# Mutating a minibinder against a PCYCGC domain-containing protein

A tryptophan, next to a tyrosine in the same helix, marks the site studied here on a PCYCGC domain-containing protein from the Burkholderia cepacia complex. All structures and outcomes below were computed, and none was tested experimentally.

Target sequence: MQFPDIAVRHAYWVATQIPATLNKLYCWCGCENRGEHRSNLQCFEDKMAVSCPVCQGTAEIAYQMTQAGVRDAAKIQAAVDAKWAPKG

Starting binder: SSSSSSFLSSSSLSAEEQELQVETIINIIVIMVEDLDIPPEEFTDRIAEFLKQNPKIKKKFKKKAKKAKKKSKGNPKLQKGFALILEKIAAN

Predicted starting complex, target first:
Amino acid sequence: MQFPDIAVRHAYWVATQIPATLNKLYCWCGCENRGEHRSNLQCFEDKMAVSCPVCQGTAEIAYQMTQAGVRDAAKIQAAVDAKWAPKG
Amino acid sequence: SSSSSSFLSSSSLSAEEQELQVETIINIIVIMVEDLDIPPEEFTDRIAEFLKQNPKIKKKFKKKAKKAKKKSKGNPKLQKGFALILEKIAAN
């Protein structure tokens, strides 16, 4: 039930809540480097996100900002980039 | 008010985005049951609540979830997951 899958379970649940938002977000998980068309939502369309902390973390940022009333995908993407984009 | 984020939910979604949302919910139900071994009772209430609040999505979900339930005849837990949600959104 609990600890090994709580973050994973929460992230997949987030994808059921705001899939349109996640579909607008670029994910720095590395699968983007291979496909270029892969959105954060696509990470949750199979079990890829189960082992992907970047995918899960990106969804969590989107979820928290949406709950705070931020609806602009570009603003959410900026927060995602700040946390997950490679630093310099 | 910042609560206007509901504006971005269903009323601003295209028909294609609404279909994507329904497909994503169904696909994730499968993953939660089959890959994460989560009991259906732990997630079906939350999904049902979302669907009740979004009538256009609920209508599309009912149609696709009935098909997914039929395709899951070999998986009792998955059958139960779809059945619980369908029952909850039809109740009332």

The 92-residue binder laid its first helix across the target's Tyr12, Thr16 and Pro19, while its second helix reached the target's Trp13. Each design was made from, and compared with, the best so far, called the baseline.

## I31F

The predicted consequence of I31F was much weaker binding. The binder's Ile31 had rested against the target's Tyr12, Glu45 and Asp46, whereas the mutant could not be placed reliably. A rigid aromatic ring may have been too large for this space.

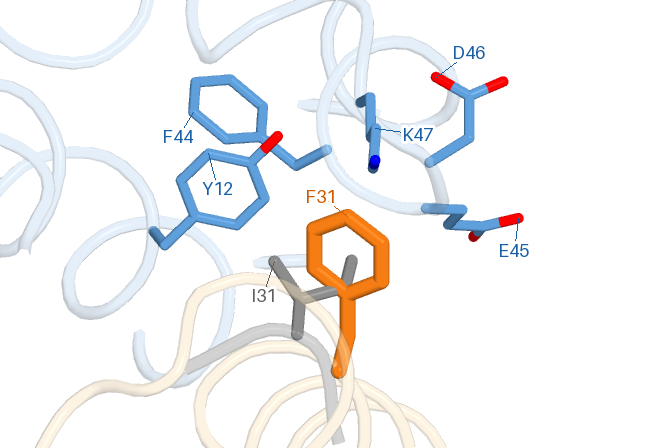
I31F near the target's Tyr12, Glu45 and Asp46, with the old side chain gray, the new one orange and target residues blue. These views use one predicted model apiece and draw its polar contacts as dashes; the text counts only contacts that most of the models share.

## L20N/D35W

With L20N/D35W, the binder was predicted to underperform the baseline badly. Its Leu20 had lain against the target's Asn23 and Leu41, and its Asp35 against Lys47. No dependable binding position emerged, and either the lost hydrophobic surface or the bulky indole could have been responsible.

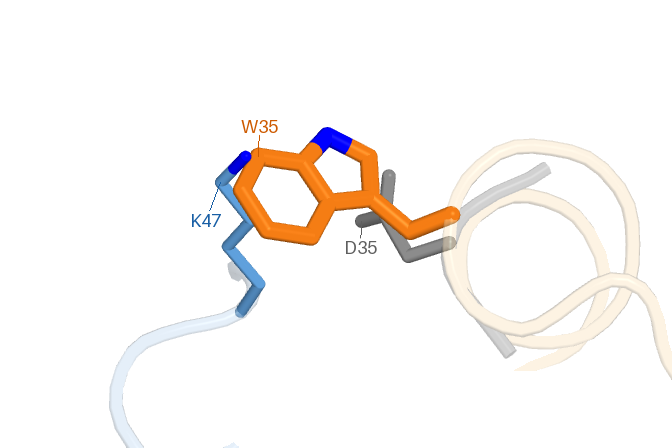
D35W beside the target's Lys47, with the mutant laid onto the earlier pose.

## I28T/R46F

Relative to the baseline, I28T/R46F weakened the predicted association. The binder's Thr28 still touched the target's Tyr12 and Thr16 but lost Ala15, while its Phe46 met Trp13 as arginine had. Smaller, more polar threonine may have covered the target helix less well, although neither mutation was tested alone.

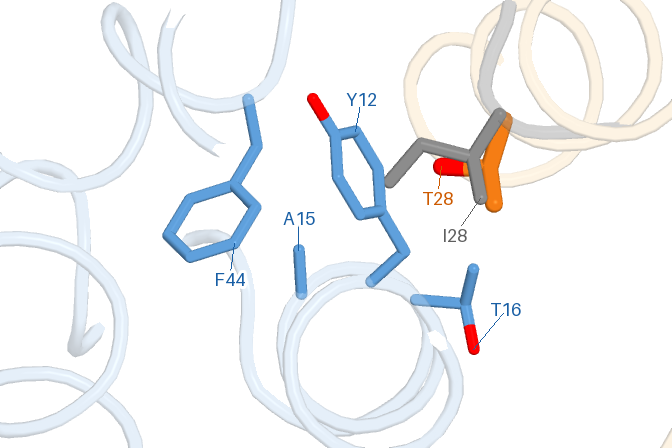
I28T among the target's Tyr12, Ala15, Thr16 and Phe44.

## L8Q/T24Y

After L8Q/T24Y, modelled binding fell sharply. The binder's Leu8 had contacted the target's Arg71, and its Thr24 had sat against Pro19. The mutant's placement was uncertain, so crowding by the large tyrosine was only one possible cause.

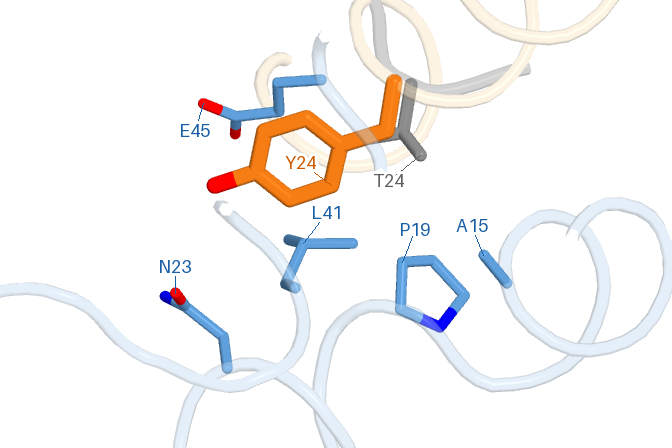
T24Y near the target's Pro19 and Leu41, with the mutant laid onto the earlier pose.

## I25D/L36A

The I25D/L36A design was expected to bind far worse than the baseline. The binder's Ile25 had covered the target's Thr16, and its Leu36 had reached Tyr12 and Val50. No trustworthy complex was obtained. Both mutations removed hydrophobic surface, and aspartate may also have been costly to bury.

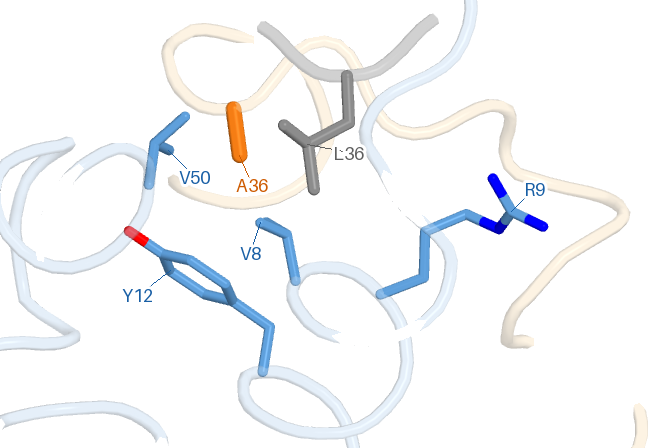
L36A near the target's Val8, Tyr12 and Val50.

## S9N/N27K

S9N/N27K strengthened predicted binding. The binder's Asn27 had only grazed the target's Phe44 and Glu45, but the longer, positively charged Lys27 lay along Glu45 and formed a salt bridge with it. Binder position 9 made no lasting contact before or after, so lysine was the likelier, though unproven, cause. Both mutations entered the baseline.

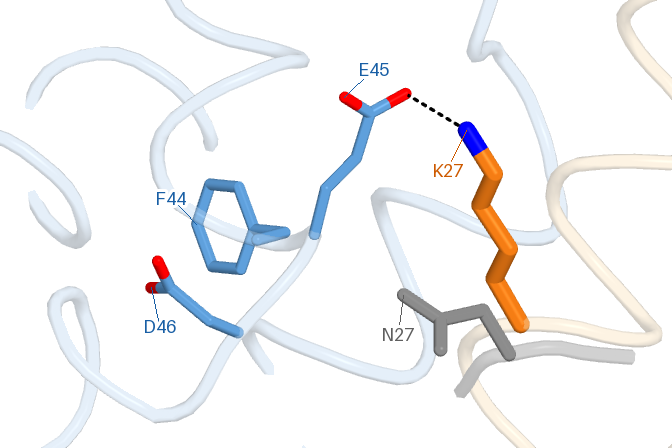
N27K beside the target's Phe44, Glu45 and Asp46.

## F7Y

With F7Y, the binder performed like the baseline in the prediction. Its loop residue Phe7 had brushed the target's Gln67, and tyrosine made fuller contact there. The added hydroxyl brought no evident benefit, and phenylalanine stayed.

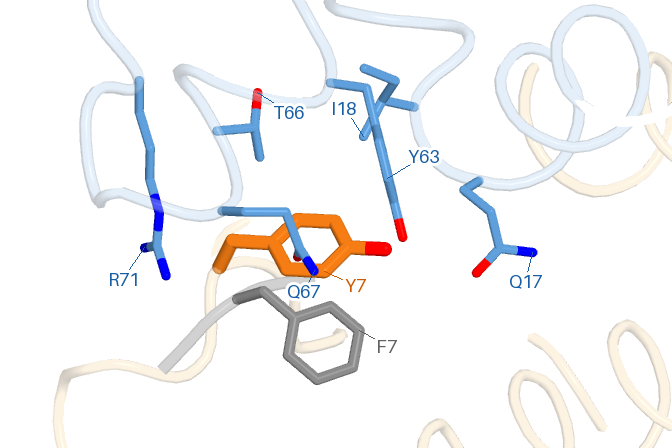
F7Y near the target's Thr66, Gln67 and Arg71.

## Q21R/I28T

Q21R/I28T greatly weakened the modelled association. Like glutamine, the binder's Arg21 hydrogen-bonded to the backbone of the target's Thr16 and Gln17 and touched Pro19, but its Thr28 again lost Ala15. Elsewhere, a salt bridge from binder Glu17 to target Lys24 disappeared, as did contact between binder Leu36 and target Tyr12. These losses may have contributed, but could not be assigned to either mutation.

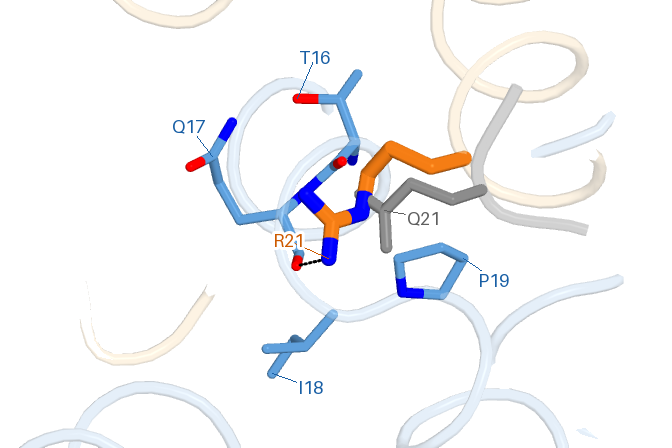
Q21R beside the target's Thr16, Gln17 and Pro19.

## I38Y/E42R

Following I38Y/E42R, computed binding moved neither up nor down. The binder's Tyr38 kept isoleucine's contacts with the target's Pro4 and Arg9, reached Phe3 and hydrogen-bonded to Arg9. Losses elsewhere, including the salt bridge to target Lys24, may have offset this. Binder Glu42, initially paired with target Arg9, had no persistent partner in this baseline, nor did Arg42. Neither mutation was kept.

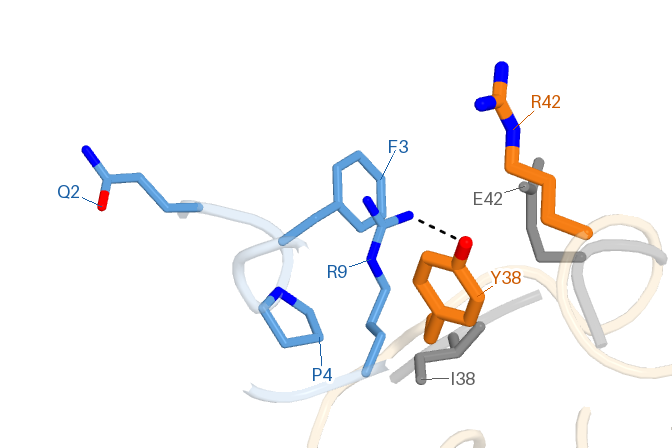
I38Y/E42R near the target's Phe3, Pro4 and Arg9.

## E42K/F50M

The E42K/F50M design was predicted to bind worse than the baseline. The binder's Phe50 had leaned on the target's Gln17, which flexible methionine only skimmed, while position 42 remained unengaged. The binder shifted, gaining contact with target Arg71 but losing the Lys24 salt bridge. Removing the ring may have loosened its seating.

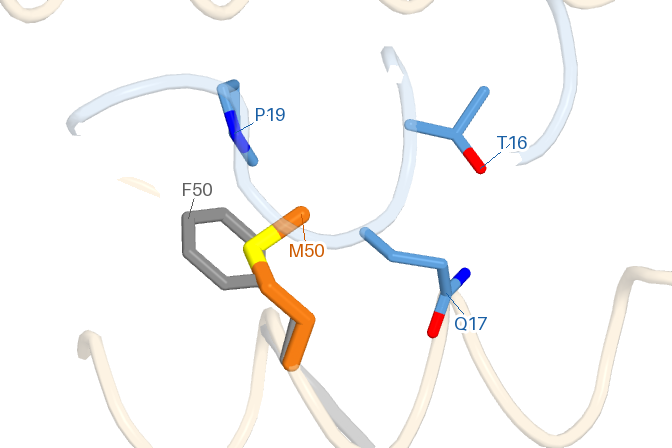
F50M near the target's Thr16 and Gln17, with the old binder laid onto the new pose.

## F50V

The computed effect of F50V was weaker binding. The binder's Val50 still touched the target's Gln17, but the pose shifted, exchanging the salt bridge from binder Glu17 to target Lys24 for one from binder Asp35 to target Lys47. In this background, the smaller side chain apparently supported a less favorable arrangement.

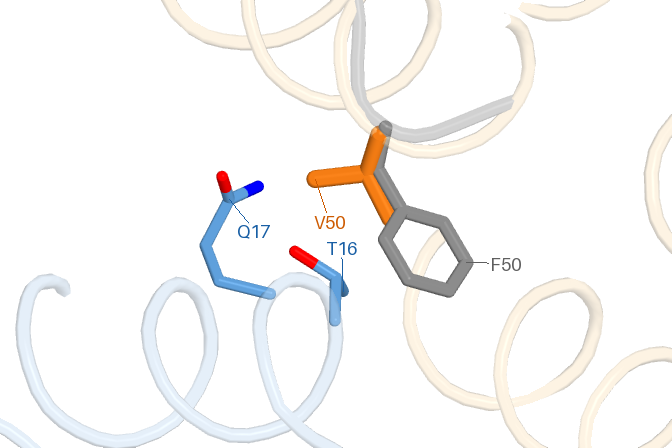
F50V near the target's Thr16 and Gln17, with the old binder laid onto the new pose.

## Q21W/I28T

With Q21W/I28T, the binder fell far short of the baseline in predicted binding and could not be positioned with confidence. Tryptophan may have been too bulky where binder Gln21 had hydrogen-bonded to the backbone of target Thr16 and Gln17. However, I28T was present in other weakened designs too.

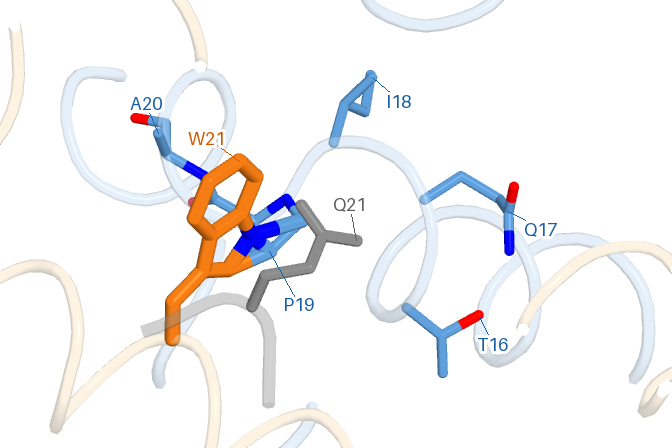
Q21W near the target's Thr16, Gln17 and Pro19.

## F7N/I31H

F7N/I31H severely weakened the predicted association. The binder's Asn7 grazed the target's Arg71 instead of Gln67. Its His31 gave up target Glu45 but hydrogen-bonded to Tyr12 and the Asp46 backbone, so the contacts did not readily explain the decline. Taken with I31F, the result suggested that rings fit poorly here, although F7N may have contributed.

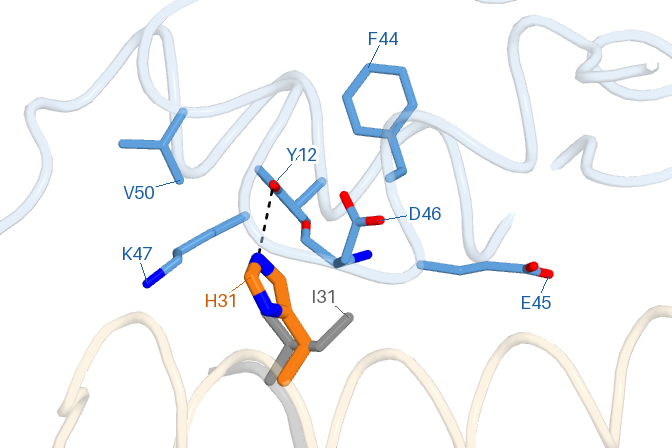
I31H among the target's Tyr12, Asp46 and Lys47.

## R46D/F50V

After R46D/F50V, modelled binding moved upward. The binder's Asp46 kept arginine's contact with the target's Trp13 and added a hydrogen bond to it involving the backbone. Binder Val50 now touched target Trp13 as well as Gln17, and binder Ile47 reached Thr16, although Met32 and Leu36 lost the target's Tyr12.

Because F50V alone had fared worse against the same baseline, R46D made the difference in the valine background. Shortening both side chains perhaps let the second helix settle closer. The pair was carried forward.

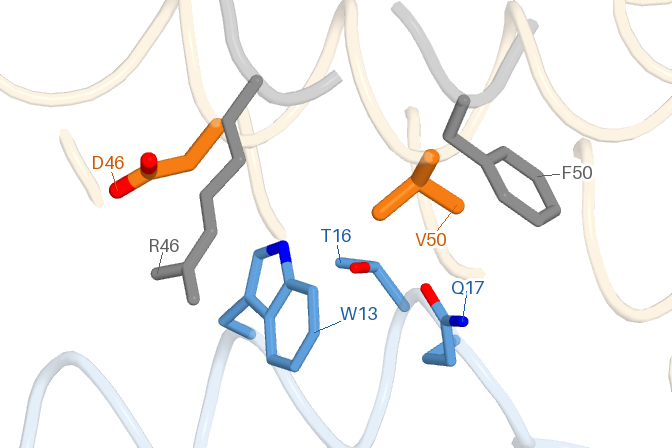
R46D/F50V facing the target's Trp13, Thr16 and Gln17.

## Q53R

The Q53R design was expected to bind about as well as the baseline. The binder's Gln53 had made only glancing contact with the target's Gln17, and arginine found no regular partner. The position appeared peripheral, and glutamine was retained.

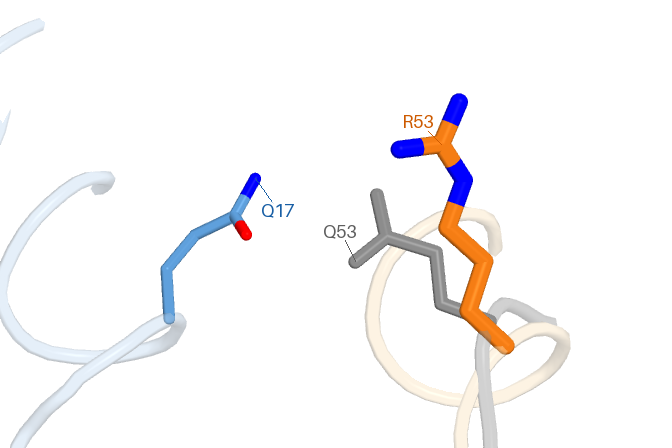
Q53R near the target's Gln17.

## D35Y/L36V

D35Y/L36V preserved predicted binding. The binder's Tyr35 lay against the target's Lys47, as aspartate had. Its Val36 traded target Pro4 and Val50 for Val8, and its Met32 regained Tyr12. This end of the helix evidently accommodated some repacking, but the baseline was unchanged.

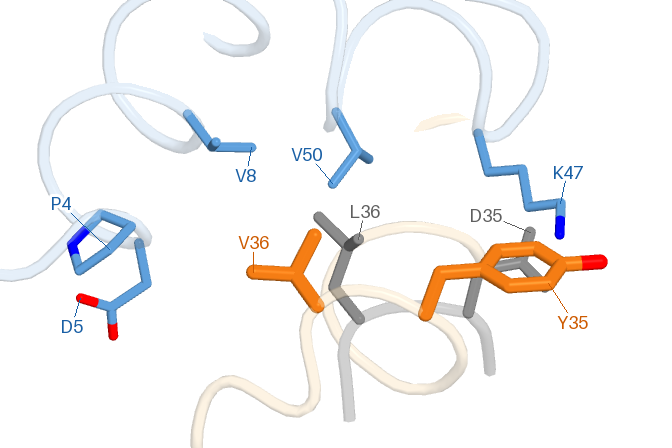
D35Y/L36V near the target's Val8, Lys47 and Val50.

## Q21I

With Q21I, the binder was predicted to outperform the baseline. Its Ile21 gave up glutamine's hydrogen bonds to the backbone of target Thr16 and Gln17, and instead nestled against Pro19 and Ala20. The pose shifted, bringing binder Phe7 onto target Ile18 and Arg71 and moving binder Thr24 from target Pro19 to Leu41. A compact hydrophobic side chain seemed to suit the nonpolar proline and alanine, and the mutation was kept.

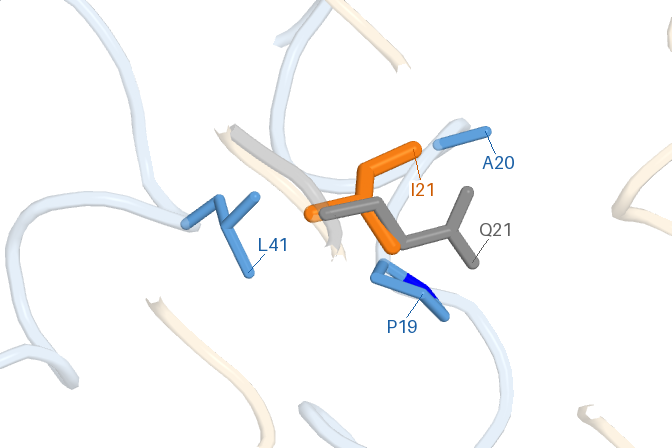
Q21I beside the target's Pro19 and Ala20, with the old binder laid onto the new pose.

## The final design

The best design carried S9N/Q21I/N27K/R46D/F50V. Its interface was modelled with confidence, and it was predicted to bind far better than the starting binder.

Final binder: SSSSSSFLNSSSLSAEEQELIVETIIKIIVIMVEDLDIPPEEFTDDIAEVLKQNPKIKKKFKKKAKKAKKKSKGNPKLQKGFALILEKIAAN

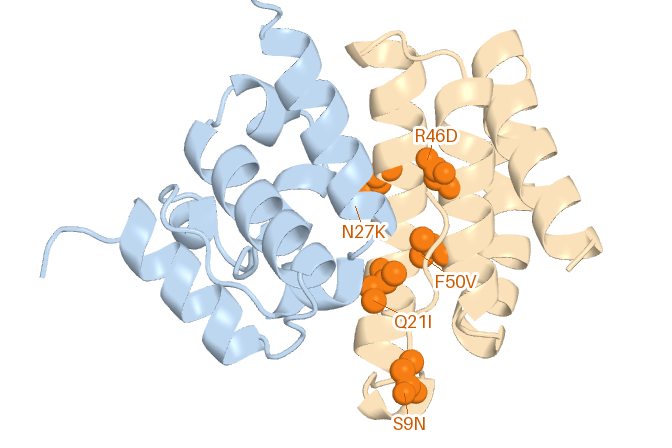
The final complex, with the target pale blue, the binder pale orange and side chains that differ from the start as orange spheres.

## What the predictions favored

The predictions favored aliphatic side chains along the binder's first helix: Ile21 on the target's Pro19 and Ala20, Ile28 on Tyr12, Ala15, Thr16 and Phe44, and Ile31 on Tyr12 and Asp46. Binder Leu36 covered target Val8, Arg9 and Tyr12, though valine was tolerated alongside D35Y. Complementary charges flanked this strip, with binder Lys27 against target Glu45 and binder Asp35 paired with target Lys47.

On the binder's second helix, the short Asp46 and Val50 were favored together, facing the target's Trp13 and Gln17. In the binder's loop, aromatic Phe7 rested on target Ile18, Thr66 and Arg71.

The clearest changes to avoid were phenylalanine at binder position 31 and valine at 50 while Arg46 remained. Histidine at 31, threonine at 28, arginine or tryptophan at 21, tyrosine at 24 and loss of hydrophobic bulk at 20, 25 or 36 also accompanied weaker predicted binding, but only in double mutants, so each remained a caution rather than a rule.